Side-chain changes at the interface of an antibody Fv and a bacterial mRNA interferase

The starting design is an antibody Fv that rests loops from both its heavy and light chains against the target, a bacterial mRNA interferase.

Target sequence: MNRGDVYWVNLDPTTGSEINKLRPCVLVGATPINQARRTVVVVPLSTSATARPPITISVSCLGKQVTAVCDQIRTVDKSRLKNVAGSLSDKDLNALDDGLRQILCL

Starting design: VH: EVQLLESGGGLVQPGGSLRLSCAVSGITFGASYFNWVRQAPGKGLEWIGIIDDDGSTDYATWAKGRFTISRDNSKNTVYLQMNSLRAEDTAVYYCARIDFSGLIERPLDLWGQGTLVTVSS VL: DIQMTQSPSSVSASVGDRVTITCQSSPSISDEDLSWYQQKPGKAPKLLIYEAKFLFSGVPSRFSGSGSGTDFTLTISSLQPEDFATYYCGGEDDNTYIMTFGGGTKVEIK

Predicted starting complex, target first:
């Protein structure tokens, strides 16, 4: 589970059925922490959102442009990560880092 | 290469039971959710239900209570158990997947060839 | 469960014609939840369009999808001999994978 990997993630428990929709998310926590802990820190990706930095950042995954929704950063249990969908380039990770830095006032 | 192959169809009497199988070949079995869809002769498609990678299920409201979806990961096989069968359950039954191996979910991107169930006295 | 109302139920058309098929959902659904399928006689359906407007792999560019909310459209810009088939829309619930198909549209040779 490396920083920049994209997984399909089961966000939040169901309220009316047994199966909630999965959402693609990028791992933004440090790789050693991801490996050592039961939870990981993720940012959801959207195919429909328009990028408006620093809150939403355009990134590329599997040759497709998607939007990282930085203000929806969250912790999820590793059991909610289903399968690897892809990964971000170092360039896109750096752009994502800049967006996260700004919205978190770091 | 991923393929889906349904089997277990045939003639069954009203009130009877039948279990259909969907054999899945390829490395994406654990990464996919599987659906059952039926089509009565000359009619449209009707969604039955879905099973996720953990064995949780959801069903169309009409199918609840009579139809049960299960999976056996050691055999790469999905099942549809049909009980209390009626004449209106006569249809070709398809299994189909939702693929999560890419970035975008691809709903029912791969279908089996179908297996015919005939409910007749 | 959502309702999907598809129209027309059939279309008689010639090669080269523009064909338009519509699907209405009740209630409204996200574009991400709408897909289109093609089925030829004796065959299983094939995915054509996902997320209302994106072509699935290997689908010719003469197919396009549009619409949002409650109203969705599949268009074939110049009908080819291999396009004579039945077409279905499929709509998913907003938070689950519970699906409903439209009634289908049979595209026939005039």
């Amino acid at each position: 589970m490396n920083r920049g990997d994209v997984y399909w993630v089961n966000l939040d428990p169901t309220t009316g059925s047994e199966i909630n929709k999965l959402r693609p998310c990028v791992l933004v926590g440090a790789t050693p922490i991801n490996q050592a802990r039961r939870t990981v820190v993720v940012v959801p990706l959207s195919t429909s959102a328009t990028a408006r930095p620093p809150i939403t950042i355009s990134v590329s995954c599997l040759g497709k442009q998607v939007t990282a929704v930085c203000d929806q950063i969250r912790t999820v249990d590793k059991s909610r990560l289903k399968n690897v969908a892809g990964s971000l380039s170092d360039k896109d990770l750096n752009a994502l880092d800049d967006g996260l830095r700004q919205i978190l006032c770091l | 290469e991923v393929q889906l192959l349904e089997s277990g169809g045939g003639l069954v009497q009203p009130g009877g039971s039948l279990r259909l199988s969907c054999a899945v070949s390829g490395i994406t079995f654990g990464a996919s959710y599987f659906n059952w869809v039926r089509q009565a002769p000359g009619k449209g498609l009707e969604w039955i239900g879905i099973i996720d990678d953990d064995g949780s299920t959801d069903y169309a409201t009409w199918a609840k209570g009579r139809f049960t979806i299960s999976r056996d990961n050691s055999k790469n096989t999905v099942y549809l158990q049909m009980n209390s069968l009626r004449a209106e359950d006569t249809a070709v039954y398809y299994c189909a997947r939702i693929d999560f191996s890419g970035l975008i979910e691809r709903p029912l991107d791969l279908w089996g060839q179908g297996t015919l169930v005939t409910v007749s006295s | 469960d959502i309702q999907m109302t598809q129209s027309p139920s059939s279309v008689s058309a010639s090669v080269g014609d523009r064909v338009t098929i519509t699907c209405q959902s009740s209630p409204s659904i996200s574009d991400e939840d709408l897909s289109w399928y093609q089925q030829k006689p004796g065959k299983a359906p094939k995915l054509l369009i996902y997320e209302a407007k994106f072509l699935f792999s290997g689908v010719p560019s003469r197919f396009s999808g549009s619409g949002s909310g409650t109203d969705f459209t599949l268009t074939i810009s110049s009908l080819q001999p291999e396009d004579f088939a039945t077409y279905y829309c499929g709509g998913e619930d907003d938070n689950t994978y519970i699906m409903t198909f439209g009634g289908g549209t049979k595209v026939e040779i005039k």

Binder residues carry the prefix H: or L: for the heavy or light chain, and target residues have no prefix. Numbering runs sequentially along each chain and follows no antibody scheme.

CDR-H3 lies against W8, L22, T47, C61, K64 and V66, while CDR-H2 meets the loop from S17 to I19 and forms salt bridges with K82. The light chain gathers around K21 and hydrogen bonds to T47 and S48. All structures and effects on binding described here are computed, not measured. Each trial mutates the best design so far, called the template, which is replaced only when a variant is predicted to improve on it.

The first trial combines I to N at position H:104 with Y to Q at position L:97, and its predicted binding is far worse than the template's. H:I104 packs against T47 and K64, while L:Y97 lies against I19 and K21 and hydrogen bonds to the backbone of L22. The variant cannot be placed reliably on the target, so its new contacts are unknown. Replacing both groups with polar amides plausibly removes important packing, but neither mutation can be blamed alone.

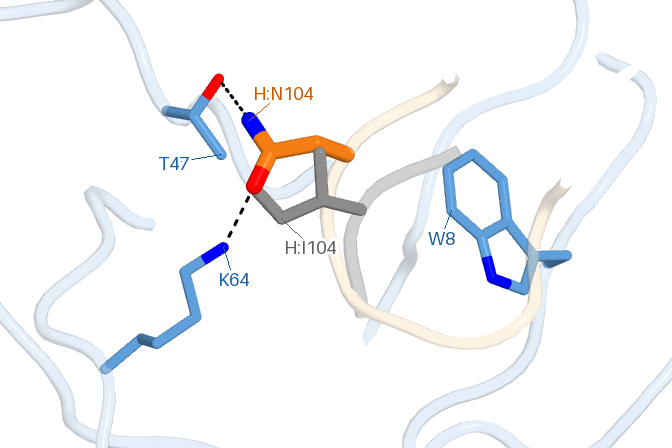
I to N at position H:104 near W8, T47 and K64, with the old side chain in gray, the new one in orange and target residues in blue. Throughout, dashed lines are the polar contacts of just the one model drawn; the text counts only contacts that most of the models share.

When I to L at position H:50 is introduced, the complex is predicted to be about as tight as before. This CDR-H2 isoleucine only grazes I19, and leucine makes no lasting contact. Moving a methyl branch at such a marginal site appears to matter little.

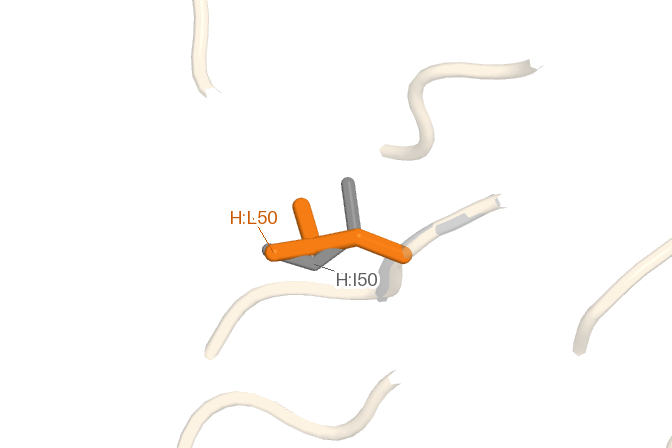
I to L at position H:50, with the old binder superimposed on the new pose and no target residue near enough to draw.

Together, D to T at position H:53 and S to N at position H:56 leave the modelled binder no more or less sticky toward the target. Threonine gives up the aspartate's salt bridge with K82, while asparagine packs against I19, where serine only brushes E18 and I19. The loss and gain may cancel, or both may be small.

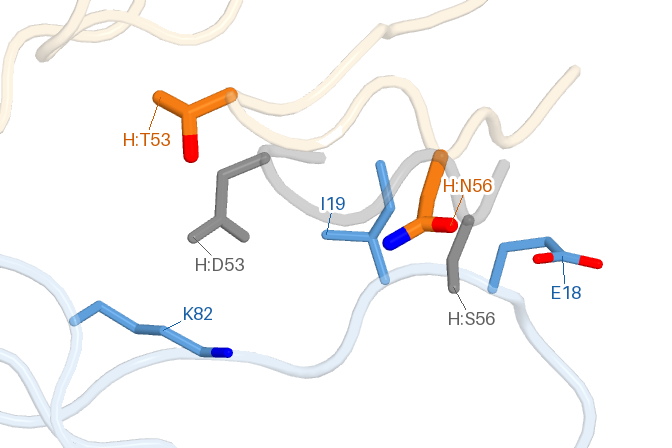
S to N at position H:56 and D to T at position H:53, with E18, I19 and K82.

For T to G at position H:57, the computed effect on binding is neutral. The threonine uses its backbone to hydrogen bond with E18, whereas glycine holds no steady contact, perhaps because it loosens CDR-H2. That bond seems dispensable.

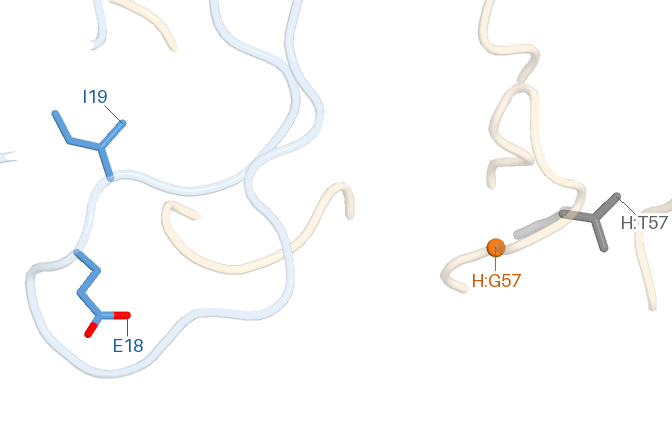
T to G at position H:57, beside E18 and I19.

Carrying D to Y at position H:58, the binder forms an interaction expected to match the template's. The aspartate hydrogen bonds to S17 and the backbone of E18 and I19, and packs against I19; tyrosine merely skims D12. Elsewhere, L:E32 gains a bond to the S48 backbone and H:I104 loses its packing against T47. Giving up the aspartate's network costs little overall, which suggests that this edge contributes less than its contacts imply.

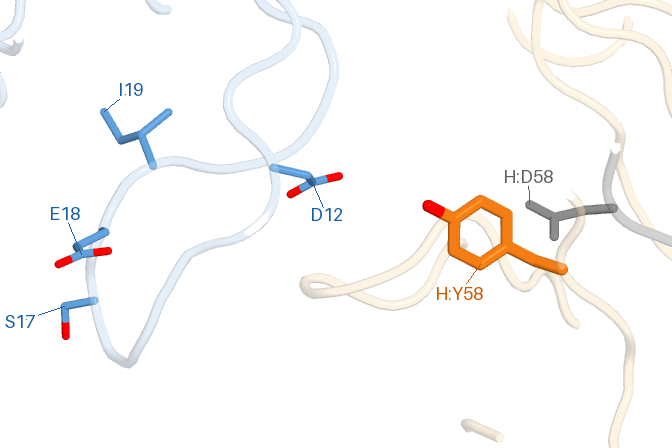
D to Y at position H:58, with D12, S17, E18 and I19.

With E to Q at position L:51 in place, predicted binding is about the same as for the template. Both the acid and the amide hydrogen bond to T47 from CDR-L2. A threonine hydroxyl needs no charged partner, which probably explains the tolerance.

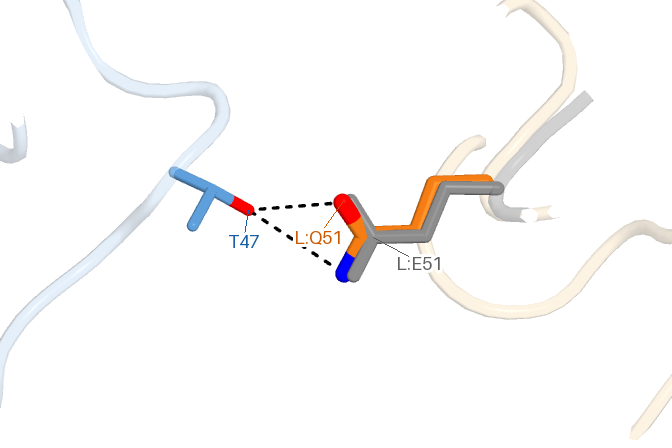
E to Q at position L:51, next to T47.

A variant pairing Y to H at position L:50 with D to V at position L:94 is judged equivalent to the template in modelled binding. The framework tyrosine has only a glancing contact with K64, which histidine does not maintain, and either residue at L:94 just reaches K21. L:T96 gains packing against S17 as H:I104 loses it against T47. Both mutated side chains appear peripheral.

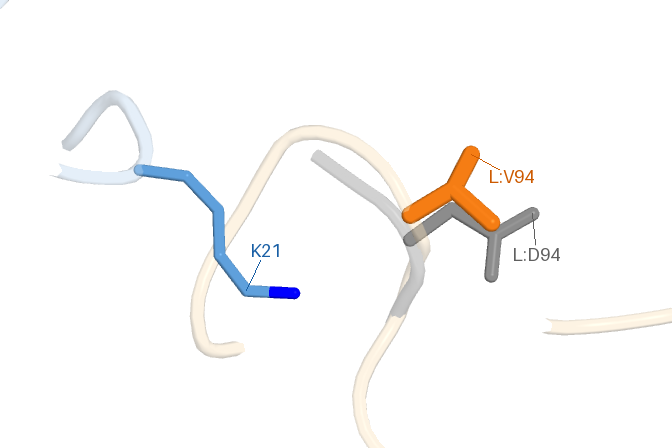
D to V at position L:94, near K21.

When I to F at position H:50 is introduced, the computed strength of the complex is essentially unchanged. Despite its size, the ring finds no steady partner to replace the isoleucine's faint contact with I19. The L:D94 backbone gains a hydrogen bond to K21, and H:I104 again comes away from T47. The starting design remains the template.

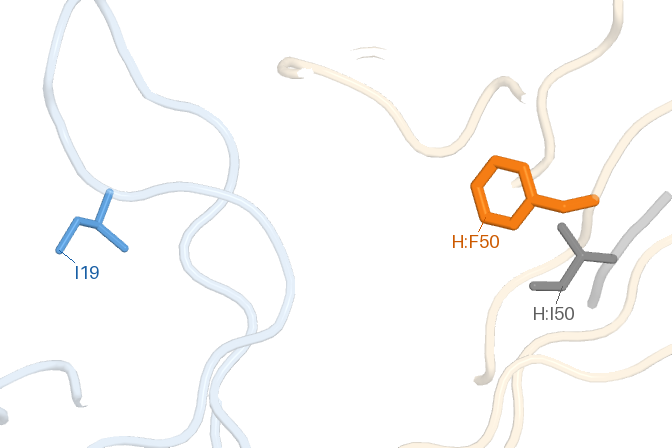
I to F at position H:50, near I19.

The combination of L to I at position H:103 and N to R at position L:95 renders the binder stickier in the prediction, and it becomes the template. In CDR-H3, leucine contacts C61 and V66, whereas isoleucine nestles against P24, C61, L62 and K64. In CDR-L3, the asparagine's backbone bond to the K21 backbone gives way to a bond from arginine to the G16 backbone. Different branching may suit the largely nonpolar patch, and arginine has the length to reach a loop carbonyl, but this trial cannot apportion the gain.

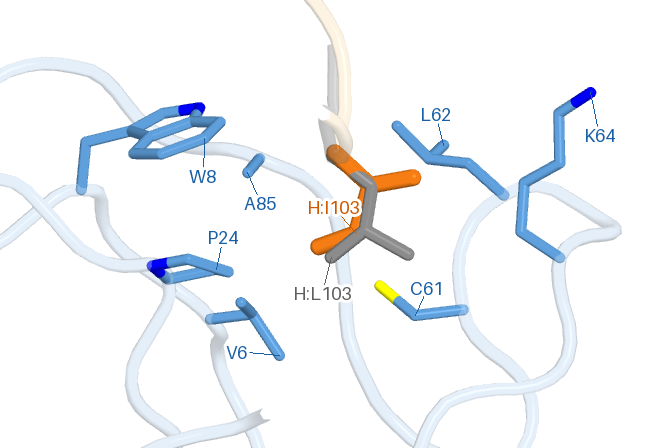
L to I at position H:103, among V6, W8, P24, C61, L62, K64 and A85.

For D to Y at position H:54, the predicted effect is unfavorable, and the mutation is dropped. Aspartate forms a salt bridge with K82. Tyrosine still hydrogen bonds to that lysine and also packs against it, but it carries no charge. The likely lesson is that charge pairing here is worth more than added contact surface.

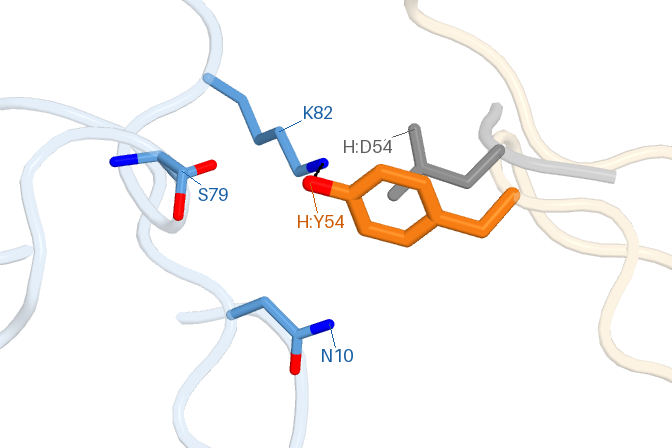
D to Y at position H:54, with N10, S79 and K82.

Carrying E to K at position H:105, the binder is predicted to engage the target more strongly than the template does, and the mutation is kept. In the template the glutamate only grazes W8. The lysine sits near K21, a like charge, so its own contacts do not explain the gain. L:E32 acquires a hydrogen bond to the T47 backbone, which may point to an indirect effect on how the loops settle.

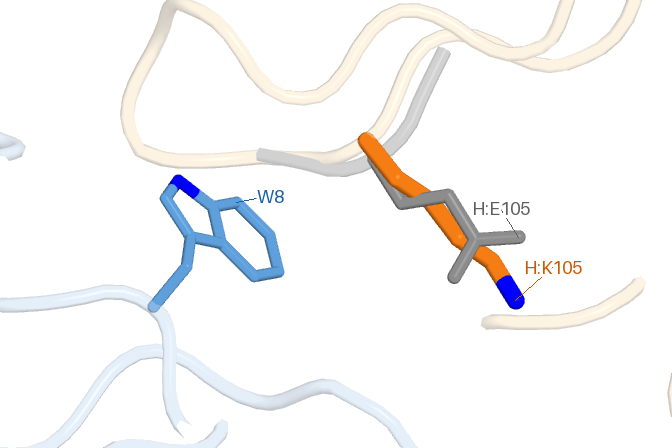
E to K at position H:105, near W8.

With D to E at position H:53 in place, binding is expected to stay about level with the template. Glutamate preserves the salt bridge to K82 and adds packing against it. The extra methylene seems to be accommodated without benefit, and aspartate stays.

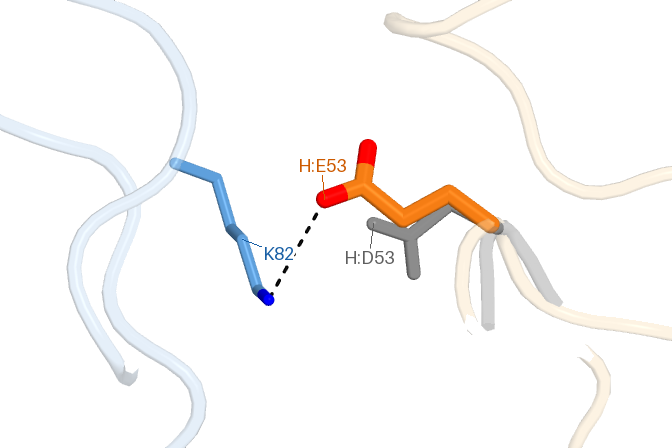
D to E at position H:53, beside K82.

The variant with A to I at position H:31 is judged better than the template in computed binding and takes its place. This CDR-H1 alanine has no stable contact with the target. Isoleucine packs against L22 and K82, and its backbone hydrogen bonds to N83. The larger side chain probably fills unused space between the leucine and the aliphatic stem of the lysine, extending the nonpolar contact that H:Y33 and H:F100 make with L22.

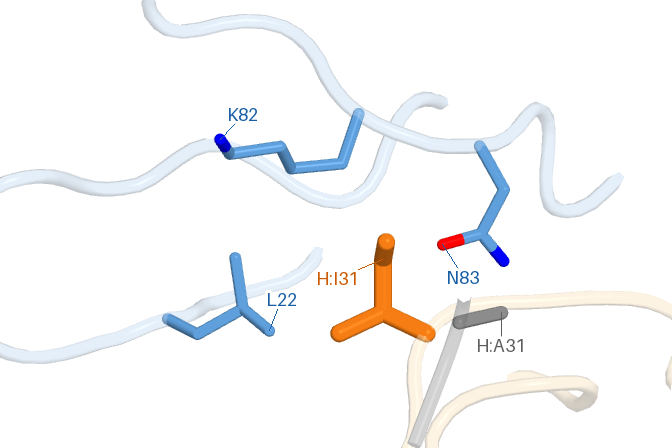
A to I at position H:31, with L22, K82 and N83.

When R to D at position L:95 is introduced, the modelled complex is neither appreciably tighter nor weaker. In the current template, arginine hydrogen bonds to T14 and to the backbone of T14 and G16. Aspartate only brushes N20 and K21, and the bond from H:I31 to N83 also disappears. Since even charge reversal is tolerated, the arginine's bonds probably add little, as is common where water competes for the same groups.

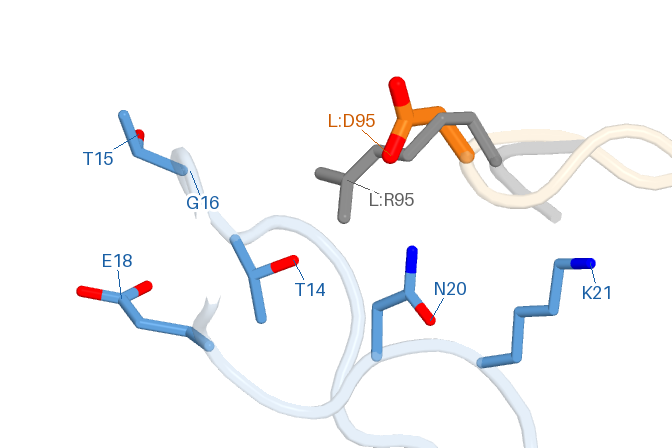
R to D at position L:95, with T14, T15, G16, E18, N20 and K21.

Restoring the starting residue through R to N at position L:95 leaves predicted stickiness much as it is. Like aspartate, asparagine trades the bonds to T14 and G16 for light contact with N20 and K21, and H:I31 again loses its bond to N83. Arginine stays in the template, although it appears unnecessary in this background.

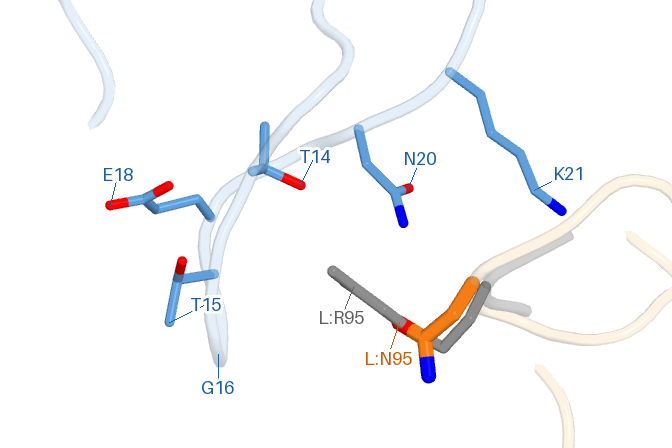
R to N at position L:95, with T14, T15, G16, E18, N20 and K21.

For K to S at position L:53, the expected effect on binding is neutral, and lysine is retained. Neither residue makes a persistent contact from this CDR-L2 site. Nearby L:E51 loses its packing against T47 at no evident cost.

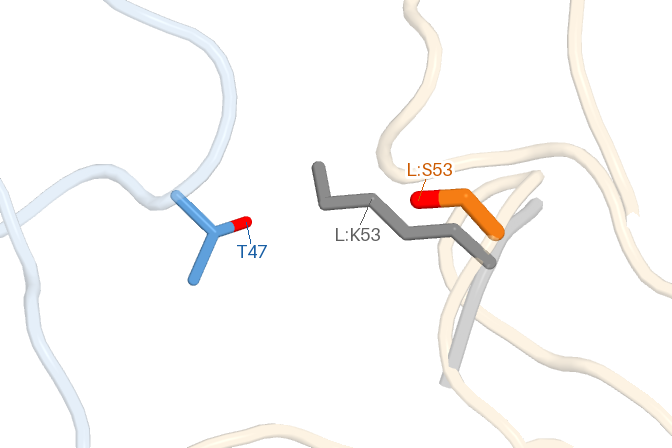
K to S at position L:53, with T47.

Carrying I to L at position H:103, another reversion, the binder roughly matches the template in predicted affinity. Leucine keeps the contacts with P24 and C61 but not K64. H:I31 gains packing against W8 and N83 while losing its backbone bond to N83, and H:F100 loses its backbone bonds to W8 and N83. Either isomer seems adequate. As neither H:103 nor L:95 shows a clear loss when reverted alone in this later background, their earlier joint gain cannot be assigned to one of them.

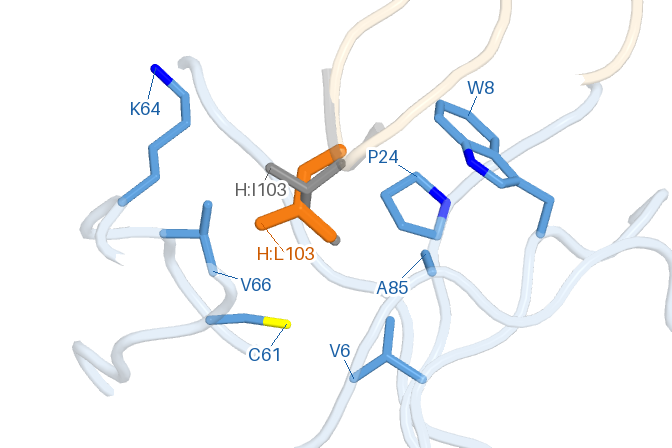
I to L at position H:103, among V6, W8, P24, C61, K64, V66 and A85.

The best design overall carries A to I at position H:31, L to I at position H:103, E to K at position H:105 and N to R at position L:95. It is predicted to bind far better than the starting design, and its interface is modelled with confidence.

Final design: VH: EVQLLESGGGLVQPGGSLRLSCAVSGITFGISYFNWVRQAPGKGLEWIGIIDDDGSTDYATWAKGRFTISRDNSKNTVYLQMNSLRAEDTAVYYCARIDFSGIIKRPLDLWGQGTLVTVSS VL: DIQMTQSPSSVSASVGDRVTITCQSSPSISDEDLSWYQQKPGKAPKLLIYEAKFLFSGVPSRFSGSGSGTDFTLTISSLQPEDFATYYCGGEDDRTYIMTFGGGTKVEIK

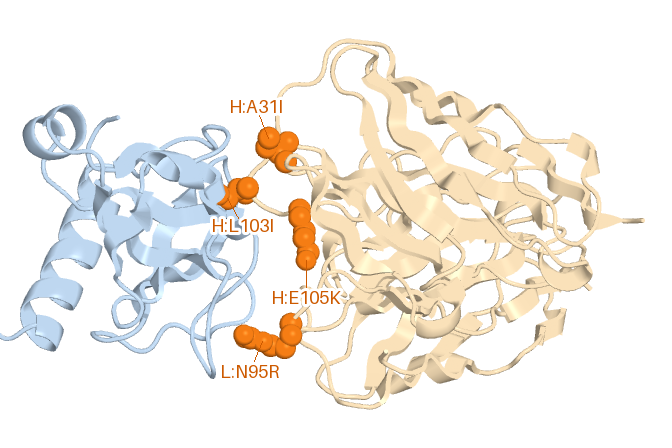
The final complex, with the target in pale blue, the binder in pale orange and the side chains that differ from the start as orange spheres.

Against this target, the predictions favor a nonpolar core bordered by acidic and hydrogen-bonding groups. In the core, aromatic H:F100 covers W8 and L22, H:Y33 adjoins L22, and a branched aliphatic residue at H:103 meets P24 and C61. Isoleucine in place of alanine at H:31 gives the most readily explained gain by extending this packing toward K82. At the border, H:D54 pairs with K82, L:E92 pairs with K21, and L:E32 engages R23 and the stretch from S46 to S48, although only the first of these acids is probed by mutation. Lysine is favored over glutamate at H:105, for reasons the contacts leave open.

The predictions disfavor trading the charge at H:54 for tyrosine and, above all, replacing H:I104 and L:Y97 together with polar amides, so bulky packing side chains are best kept at both. They offer little reward for the changes tried at H:50, H:53, H:56 to H:58 or CDR-L2, where contacts come and go while computed binding stays much the same.